Researcher: The target is sucrose synthase: MMHLLLDILQAPDPSTLETFLGRVPMVFNVAILSPHGYFGQANVLGLPDTGGQVVYILDQVRALENEMLLRIKRQGLDVTPRILIVTRLIPDAKGTTCNQRLERVTGTEHTHILRVPFRSEHGVLRKWISRFDVWPYLETYAEDVASEIAAELQGVPDFIIGNYSDGNLVASLLAYKML

The starting minibinder is: DDKAEKKVERFVDFFKELYPNGTFEVEDDGNGIYEIYYYDDDDDDDFSFFLVLHFDDDDDNPRFSLFR

This is the structural model for those sequences.
């Protein structure tokens, strides 16, 4: 689980957090890949391929941004942290925000869900598809995601996190393209 | 590479302080890329996470990718 590293950043014990911050390189721009399912903040639980991972990742990024802001303040740094949760934009998703390109994560100042559509030679795929059917789209998706991340960060991420097989493939392609 | 390798060792030592019950394996892929696998003592051969450190030519602050 990506949770292990994020759990370190959320460390419940002050001495563990201080040790972590003293030894881990400066990480302020983070991209988290979660392509499948209806990734959103409301009205998505119970939809296909959509479950506790959405809640878990949202809670993690809120805690992560908070820890980054505390670290920036303590060290007197002149940097703005950015966390992007990258998922699929589903144009035909009704009753959700999964058809919006950019959505700020509630409870954060600098963390956003960034949605990038699937496309093929026939154009943008508008309908939801199963996590088992995403594979033909992931190479061009990774190209589009790299461009969108670079635009939002005005640079490259310090840290790329893949989730599940599809997120891990996209994360691997992004690491090759951007890192 | 010797500078990056020492930083990787320090990073692994830090993780061992946080996860004292597991094991870490490090693989040097060349070109400043290092892979770190963490195995929970309760799992046999399956890693719990897979972290890659990407160093530039200066072997300074690496960038990271994490896979689960």
């Amino acid at each position: 689980m990506m949770h292990l590293l994020l759990d370190i950043l959320q460390a419940p014990d002050p001495s563990t957090l201080e040790t972590f911050l003293g030894r881990v390189p400066m990480v302020f721009n983070v991209a988290i890949l979660s392509p499948h399912g209806y990734f959103g903040q409301a009205n998505v639980l119970g939809l296909p391929d959509t479950g506790g991972q959405v809640v878990y990742i949202l809670d993690q990024v809120r805690a992560l941004e908070n820890e980054m802001l505390l670290r920036i303040k303590r060290q007197g740094l002149d940097v703005t942290p950015r966390i992007l949760i990258v998922t699929r934009l589903i144009p035909d998703a009704k009753g959700t925000t999964c058809n919006q390109r950019l959505e700020r994560v509630t409870g954060t100042e600098h963390t956003h869900i960034l949605r990038v559509p699937f496309r093929s030679e026939h154009g943008v795929l508008r309908k939801w598809i199963s996590r088992f059917d995403v594979w033909p789209y992931l190479e061009t998706y990774a190209e589009d995601v790299a461009s969108e991340i670079a635009a939002e960060l005005q640079g490259v991420p310090d840290f790329i996190i893949g989730n599940y097989s599809d997120g891990n493939l996209v994360a691997s392609l992004l690491a090759y393209k951007m890192l | 590479d010797d500078k990056a390798e020492k930083k990787v060792e320090r990073f692994v030592d830090f993780f061992k302080e946080l996860y004292p019950n597991g094991t870490f394996e490090v693989e040097d892929d060349g070109n400043g890329i290092y892979e770190i696998y963490y195995y929970d003592d309760d799992d046999d051969d399956d890693f719990s996470f897979f972290l890659v450190l990407h160093f530039d030519d200066d072997d300074d602050n690496p960038r990271f990718s994490l896979f689960r």

Modeller: All structures and outcomes here are computed rather than measured, with each effect judged by a predicted interface score.

Researcher: What does R63Y+F64H+R68Y do to the binder?

Modeller: All three sit on its fourth strand. Arg63 forms a salt bridge with target Asp158, Phe64 rests against target Val27 and Phe159, and Arg68 hydrogen-bonds to target Asn163. The variant is far inferior to the start by the score, with no reliable placement on the target. Losing a charge pair and a greasy contact together may be responsible.

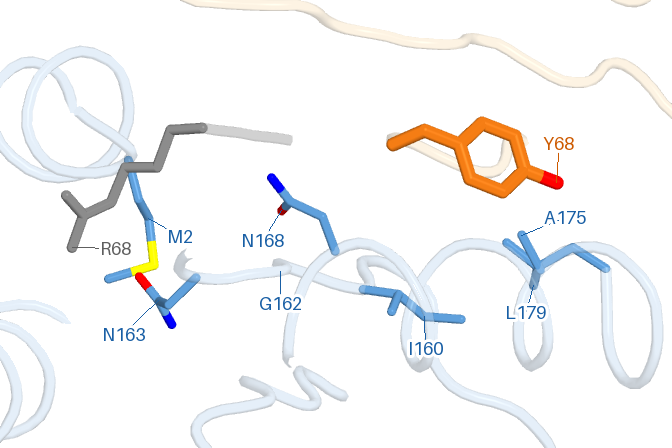
R68Y overlaid on the earlier pose near target Asn163 and Asn168, with the old side chain gray, the new one orange and target residues blue. The close-ups each come from a single predicted structure, whose polar contacts are dashed; the description keeps to bonds found in a majority of the models.

Researcher: And L51F+R63E+F64Y?

Modeller: Binder Leu51, on the third strand, touches target Phe159, as does binder Phe64, while Arg63 pairs with target Asp158. By the score this is far inferior, and the binding mode is uncertain. Glutamate could repel that aspartate, though no swap is tested alone.

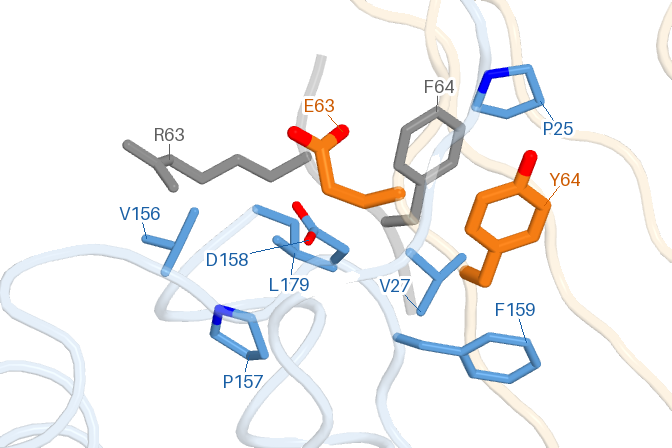
F64Y and R63E near target Val27, Asp158 and Phe159.

Researcher: What about Y19V+S48V+P62L?

Modeller: Binder loop residues Tyr19 and Pro62 and third-strand Ser48 make no consistent target contact. The result is far inferior by the score, with no dependable pose. Contacts don't explain it; the binder's own fold may suffer.

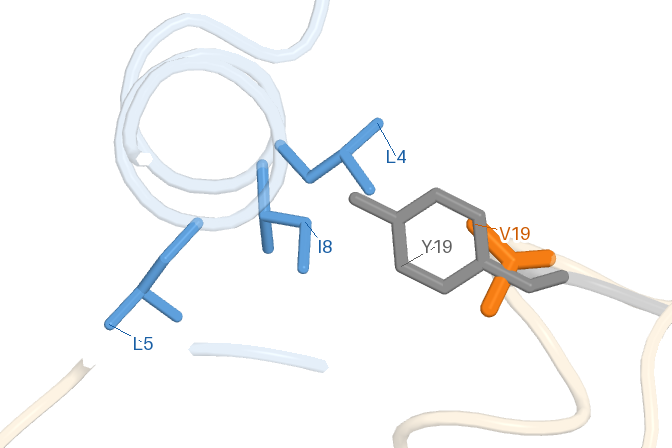
Y19V overlaid on the earlier pose near target Leu4, Leu5 and Ile8.

Researcher: How does L18W+F67N+R68Y fare?

Modeller: Binder Leu18, in the first helix, touches target Ile8 and Thr16. Phe67 lies against the target helix at Asn168, Ala171 and Ser172, and Arg68 bonds to target Asn163. It comes out far inferior by the score. No trustworthy arrangement emerges, perhaps because asparagine covers less of that helix or tryptophan crowds its neighbours.

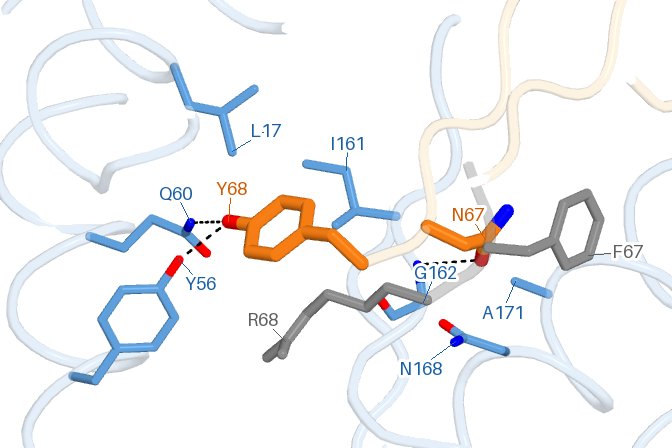
R68Y and F67N near target Gln60, Asn168 and Ala171.

Researcher: And E17Y+L66Y+F67H?

Modeller: The binder's helical Glu17 has no regular partner, Leu66 nestles against target Phe159 and Ile161, and Phe67 covers target Ala171. This variant is far inferior by the score and lacks a convincing pose. Tyrosine may be too bulky for the leucine's site.

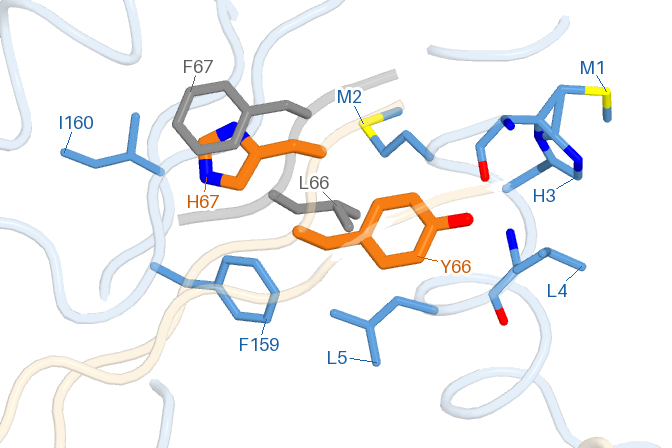
L66Y and F67H overlaid on the earlier pose near target Phe159 and Ile160.

Researcher: What happens with F11Y+R63E+L66P?

Modeller: Binder Phe11, in the first helix, grazes target Val24. Arg63 pairs with target Asp158, and Leu66's backbone hydrogen-bonds to target Ile160 and Gly162. By the score it is far inferior, with its placement unresolved. Proline lacks the amide hydrogen used in strand pairing, and the charge reversal probably adds harm.

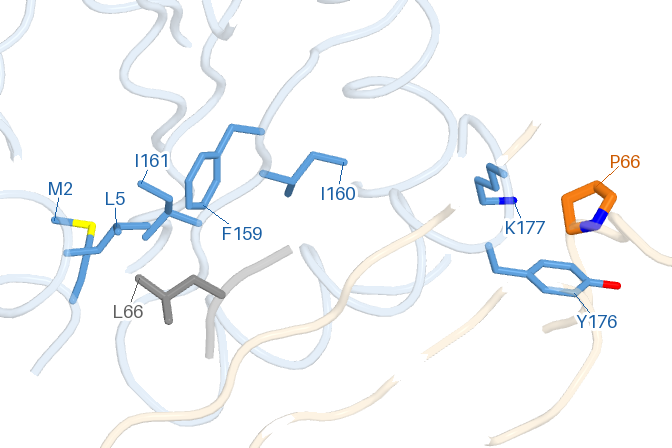
L66P overlaid on the earlier pose near target Phe159, Ile160 and Ile161.

Researcher: What about F49W+R63K?

Modeller: Binder Phe49, on the third strand, has no lasting target contact. Arg63 touches target Val156, Asp158 and Leu179 and bonds to the backbone of target Pro157. The variant is superior by the score and becomes the best design so far, so both swaps carry forward. Lys63 keeps the salt bridge and the Leu179 contact, Trp49 makes no steady contact, and binder Phe11 gains target Arg23. Keeping the positive charge probably helps preserve the pose, but the gain's source is unclear.

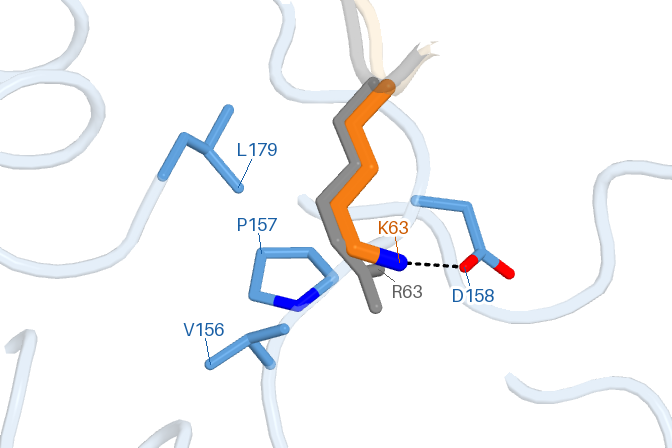
R63K near target Val156, Pro157, Asp158 and Leu179.

Researcher: On that design, what does F11L+L66I do?

Modeller: Binder Phe11 now touches target Arg23 and Val24, and Leu66 reaches target Leu6, Phe159 and Ile161. The pair is inferior by the score. Leu11 meets target Phe20 instead, Ile66 keeps the backbone bonds but loses Leu6, and binder Tyr19 leaves target His3. Isoleucine's earlier branching may fit less well, though either swap could be responsible.

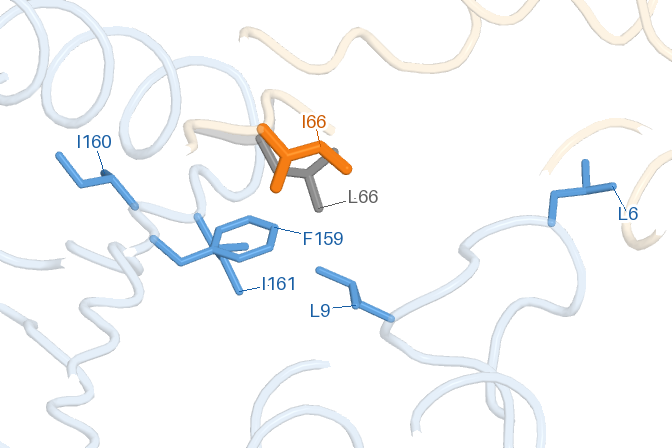
L66I near target Leu6, Phe159 and Ile161.

Researcher: And L51Y+H54V?

Modeller: On the binder's third strand, Leu51 contacts target Phe159 and His54 contacts target Leu179. By the score, the variant is far inferior to the best design so far and has no credible pose. Both variants with a ring at 51 fare badly, suggesting limited room, though both include other swaps.

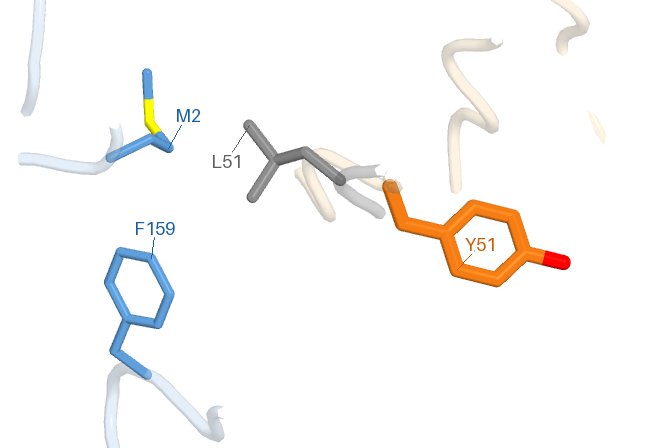
L51Y overlaid on the earlier pose near target Met2 and Phe159.

Researcher: How about N61L+R68Y?

Modeller: Binder loop residue Asn61 touches target Pro25. Arg68 hydrogen-bonds to target Gln60 and Asn163 and pairs its backbone with target Gly162 and Tyr164. This proves inferior by the score. The pose shifts, Leu61 meets target Met26, and binder Phe11 and Tyr19 lose contacts. Tyr68 keeps an Asn163 bond but loses the Gln60 bond and that backbone pairing, so flexible arginine may suit this polar pocket better.

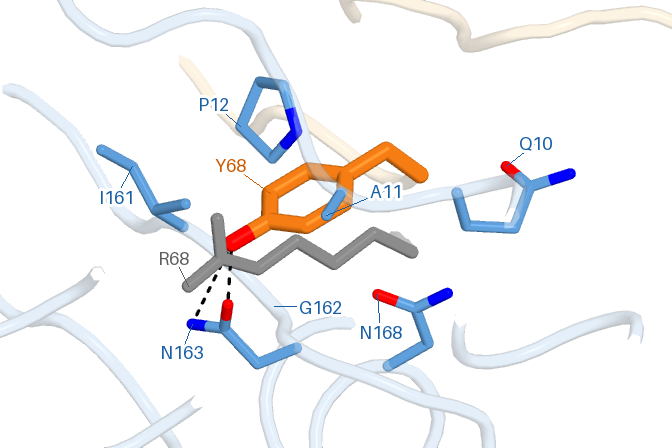
R68Y near target Pro12, Ile161, Asn163 and Asn168.

Researcher: What comes of F11Q+F67M?

Modeller: Binder Phe11 leans on target Arg23 and Val24, and Phe67 on target Asn168, Ala171 and Ser172. The score is essentially unchanged. Gln11 only brushes target Phe20 and Val24, while Met67 keeps all three helix contacts. Neither position appears to require a ring.

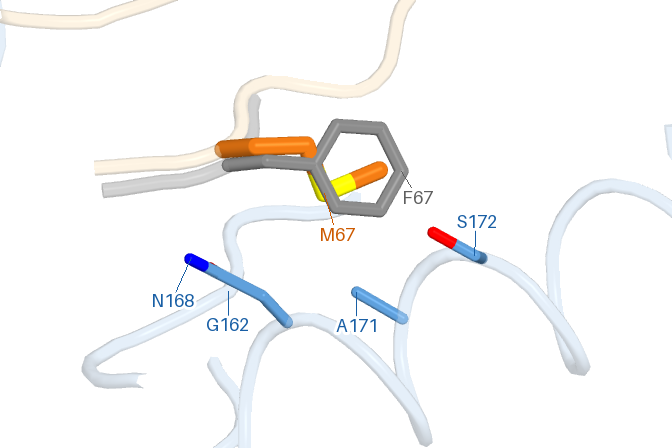
F67M near target Asn168, Ala171 and Ser172.

Researcher: And F11L+Y19W?

Modeller: Binder Phe11 has those same partners, and Tyr19 touches target His3. By the score, this is about level with the best design so far. Leu11 skims target Val24, and Trp19 settles against target Leu4. That points toward L66I as the earlier liability, unless tryptophan compensates here.

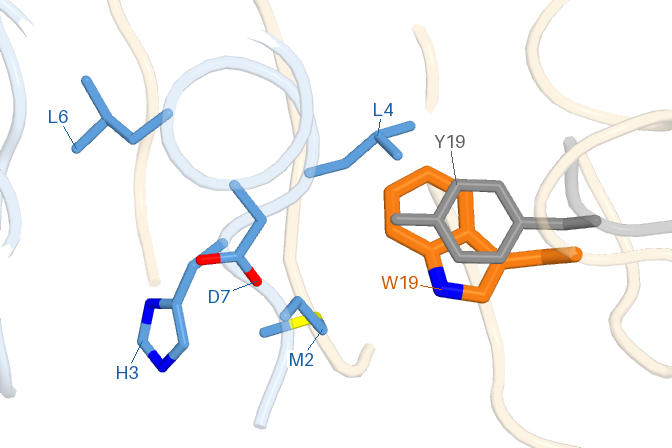
Y19W near target His3 and Leu4.

Researcher: What does F14E+F64Y+S65V do?

Modeller: The binder's helical Phe14 covers target Thr19, Phe20 and Arg23. Phe64 touches target Val24, Pro25, Val27 and Phe159, and Ser65 just reaches target Ile160 and Ala175. The variant is comparable by the score and isn't kept. In a shifted pose, Glu14 forms a salt bridge with Arg23 but loses Thr19 and Phe20, Tyr64 loses only Pro25, and Val65 presses against Ile160. Gains and losses may cancel.

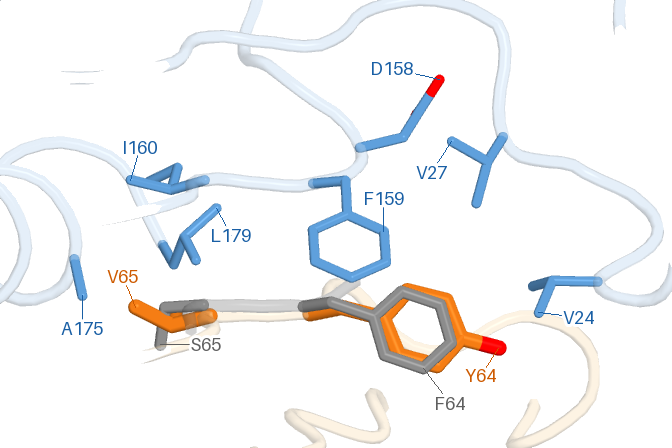
F64Y and S65V near target Val24, Val27, Phe159 and Ile160.

Researcher: And R10E+E17Q+L66K?

Modeller: The binder's helical Arg10 and Glu17 both graze target Arg23, while Leu66 sits among target Leu6, Phe159 and Ile161. It ranks far inferior by the score. Glu10 still grazes Arg23, but Gln17 doesn't. Lys66 keeps its backbone bonds yet loses Leu6 and Ile161, and binder Arg68 loses target Gln60 and Ile161. A charge in this greasy patch is the likeliest cost.

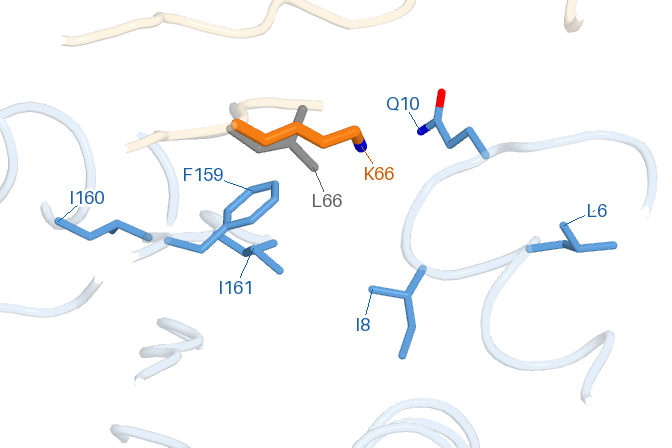
L66K near target Leu6, Phe159 and Ile161.

Researcher: What about F64Y+S65V+F67Y?

Modeller: Binder Phe64 lies among target Val24, Pro25, Val27 and Phe159, Ser65 is at the edge of target Ile160, and Phe67 covers the target helix around Ala171. By the score this variant is superior, and all three swaps are kept. The pose shifts, both tyrosines largely retain their predecessors' contacts, and Val65 rests on Ile160. Valine favors strands and suits that nonpolar neighbour. Since F64Y+S65V gives no gain alongside F14E, keeping Phe14 or adding Tyr67 could make the difference.

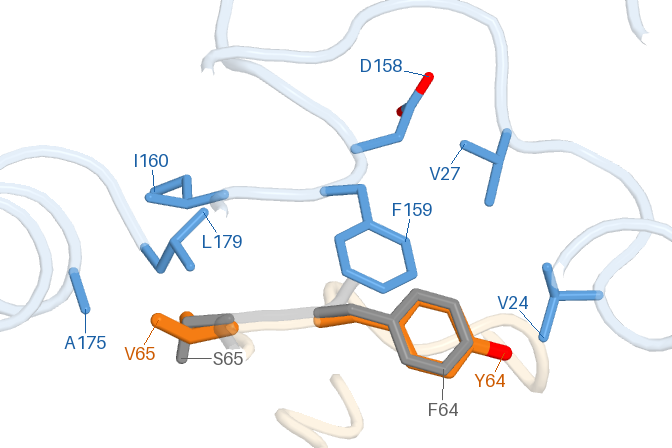
F64Y and S65V near target Val27, Phe159 and Ile160.

Researcher: Which design is best overall?

Modeller: The one carrying F49W+R63K+F64Y+S65V+F67Y, which is far superior to the start by the score and has a confidently predicted interface: DDKAEKKVERFVDFFKELYPNGTFEVEDDGNGIYEIYYYDDDDDDDFSWFLVLHFDDDDDNPKYVLYR

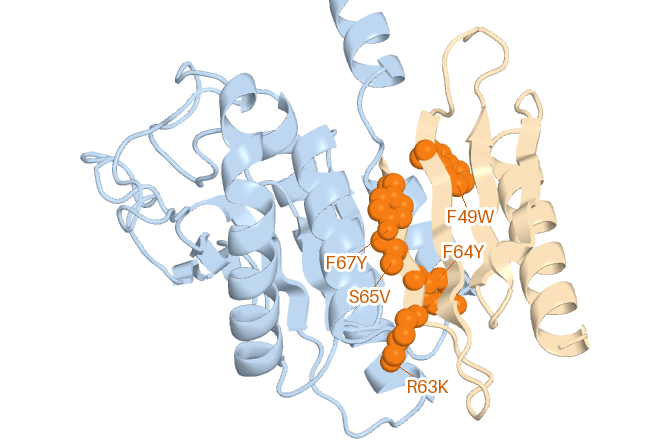
The final complex, with the target pale blue, the binder pale orange and changed side chains as orange spheres.

Researcher: What does this target want from a binder?

Modeller: The predictions favor a strand, binder positions 63 to 68, whose backbone pairs with target residues Asp158 to Tyr164. Along it, they favor a positive charge at 63 for target Asp158, an aromatic at 64 against target Val27 and Phe159, valine at 65 on target Ile160, and leucine at 66 against target Phe159 and Ile161. Position 67 suits a large, mostly nonpolar side chain over target Ala171, and 68 suits arginine for target Gln60 and Asn163. Binder Phe14 and Leu51 add cover around target Phe20, while position 11 seems tolerant.

Although the swaps always come in groups, the predictions argue against glutamate at 63, proline, charge or extra bulk at 66, tyrosine at 68 and rings at 51.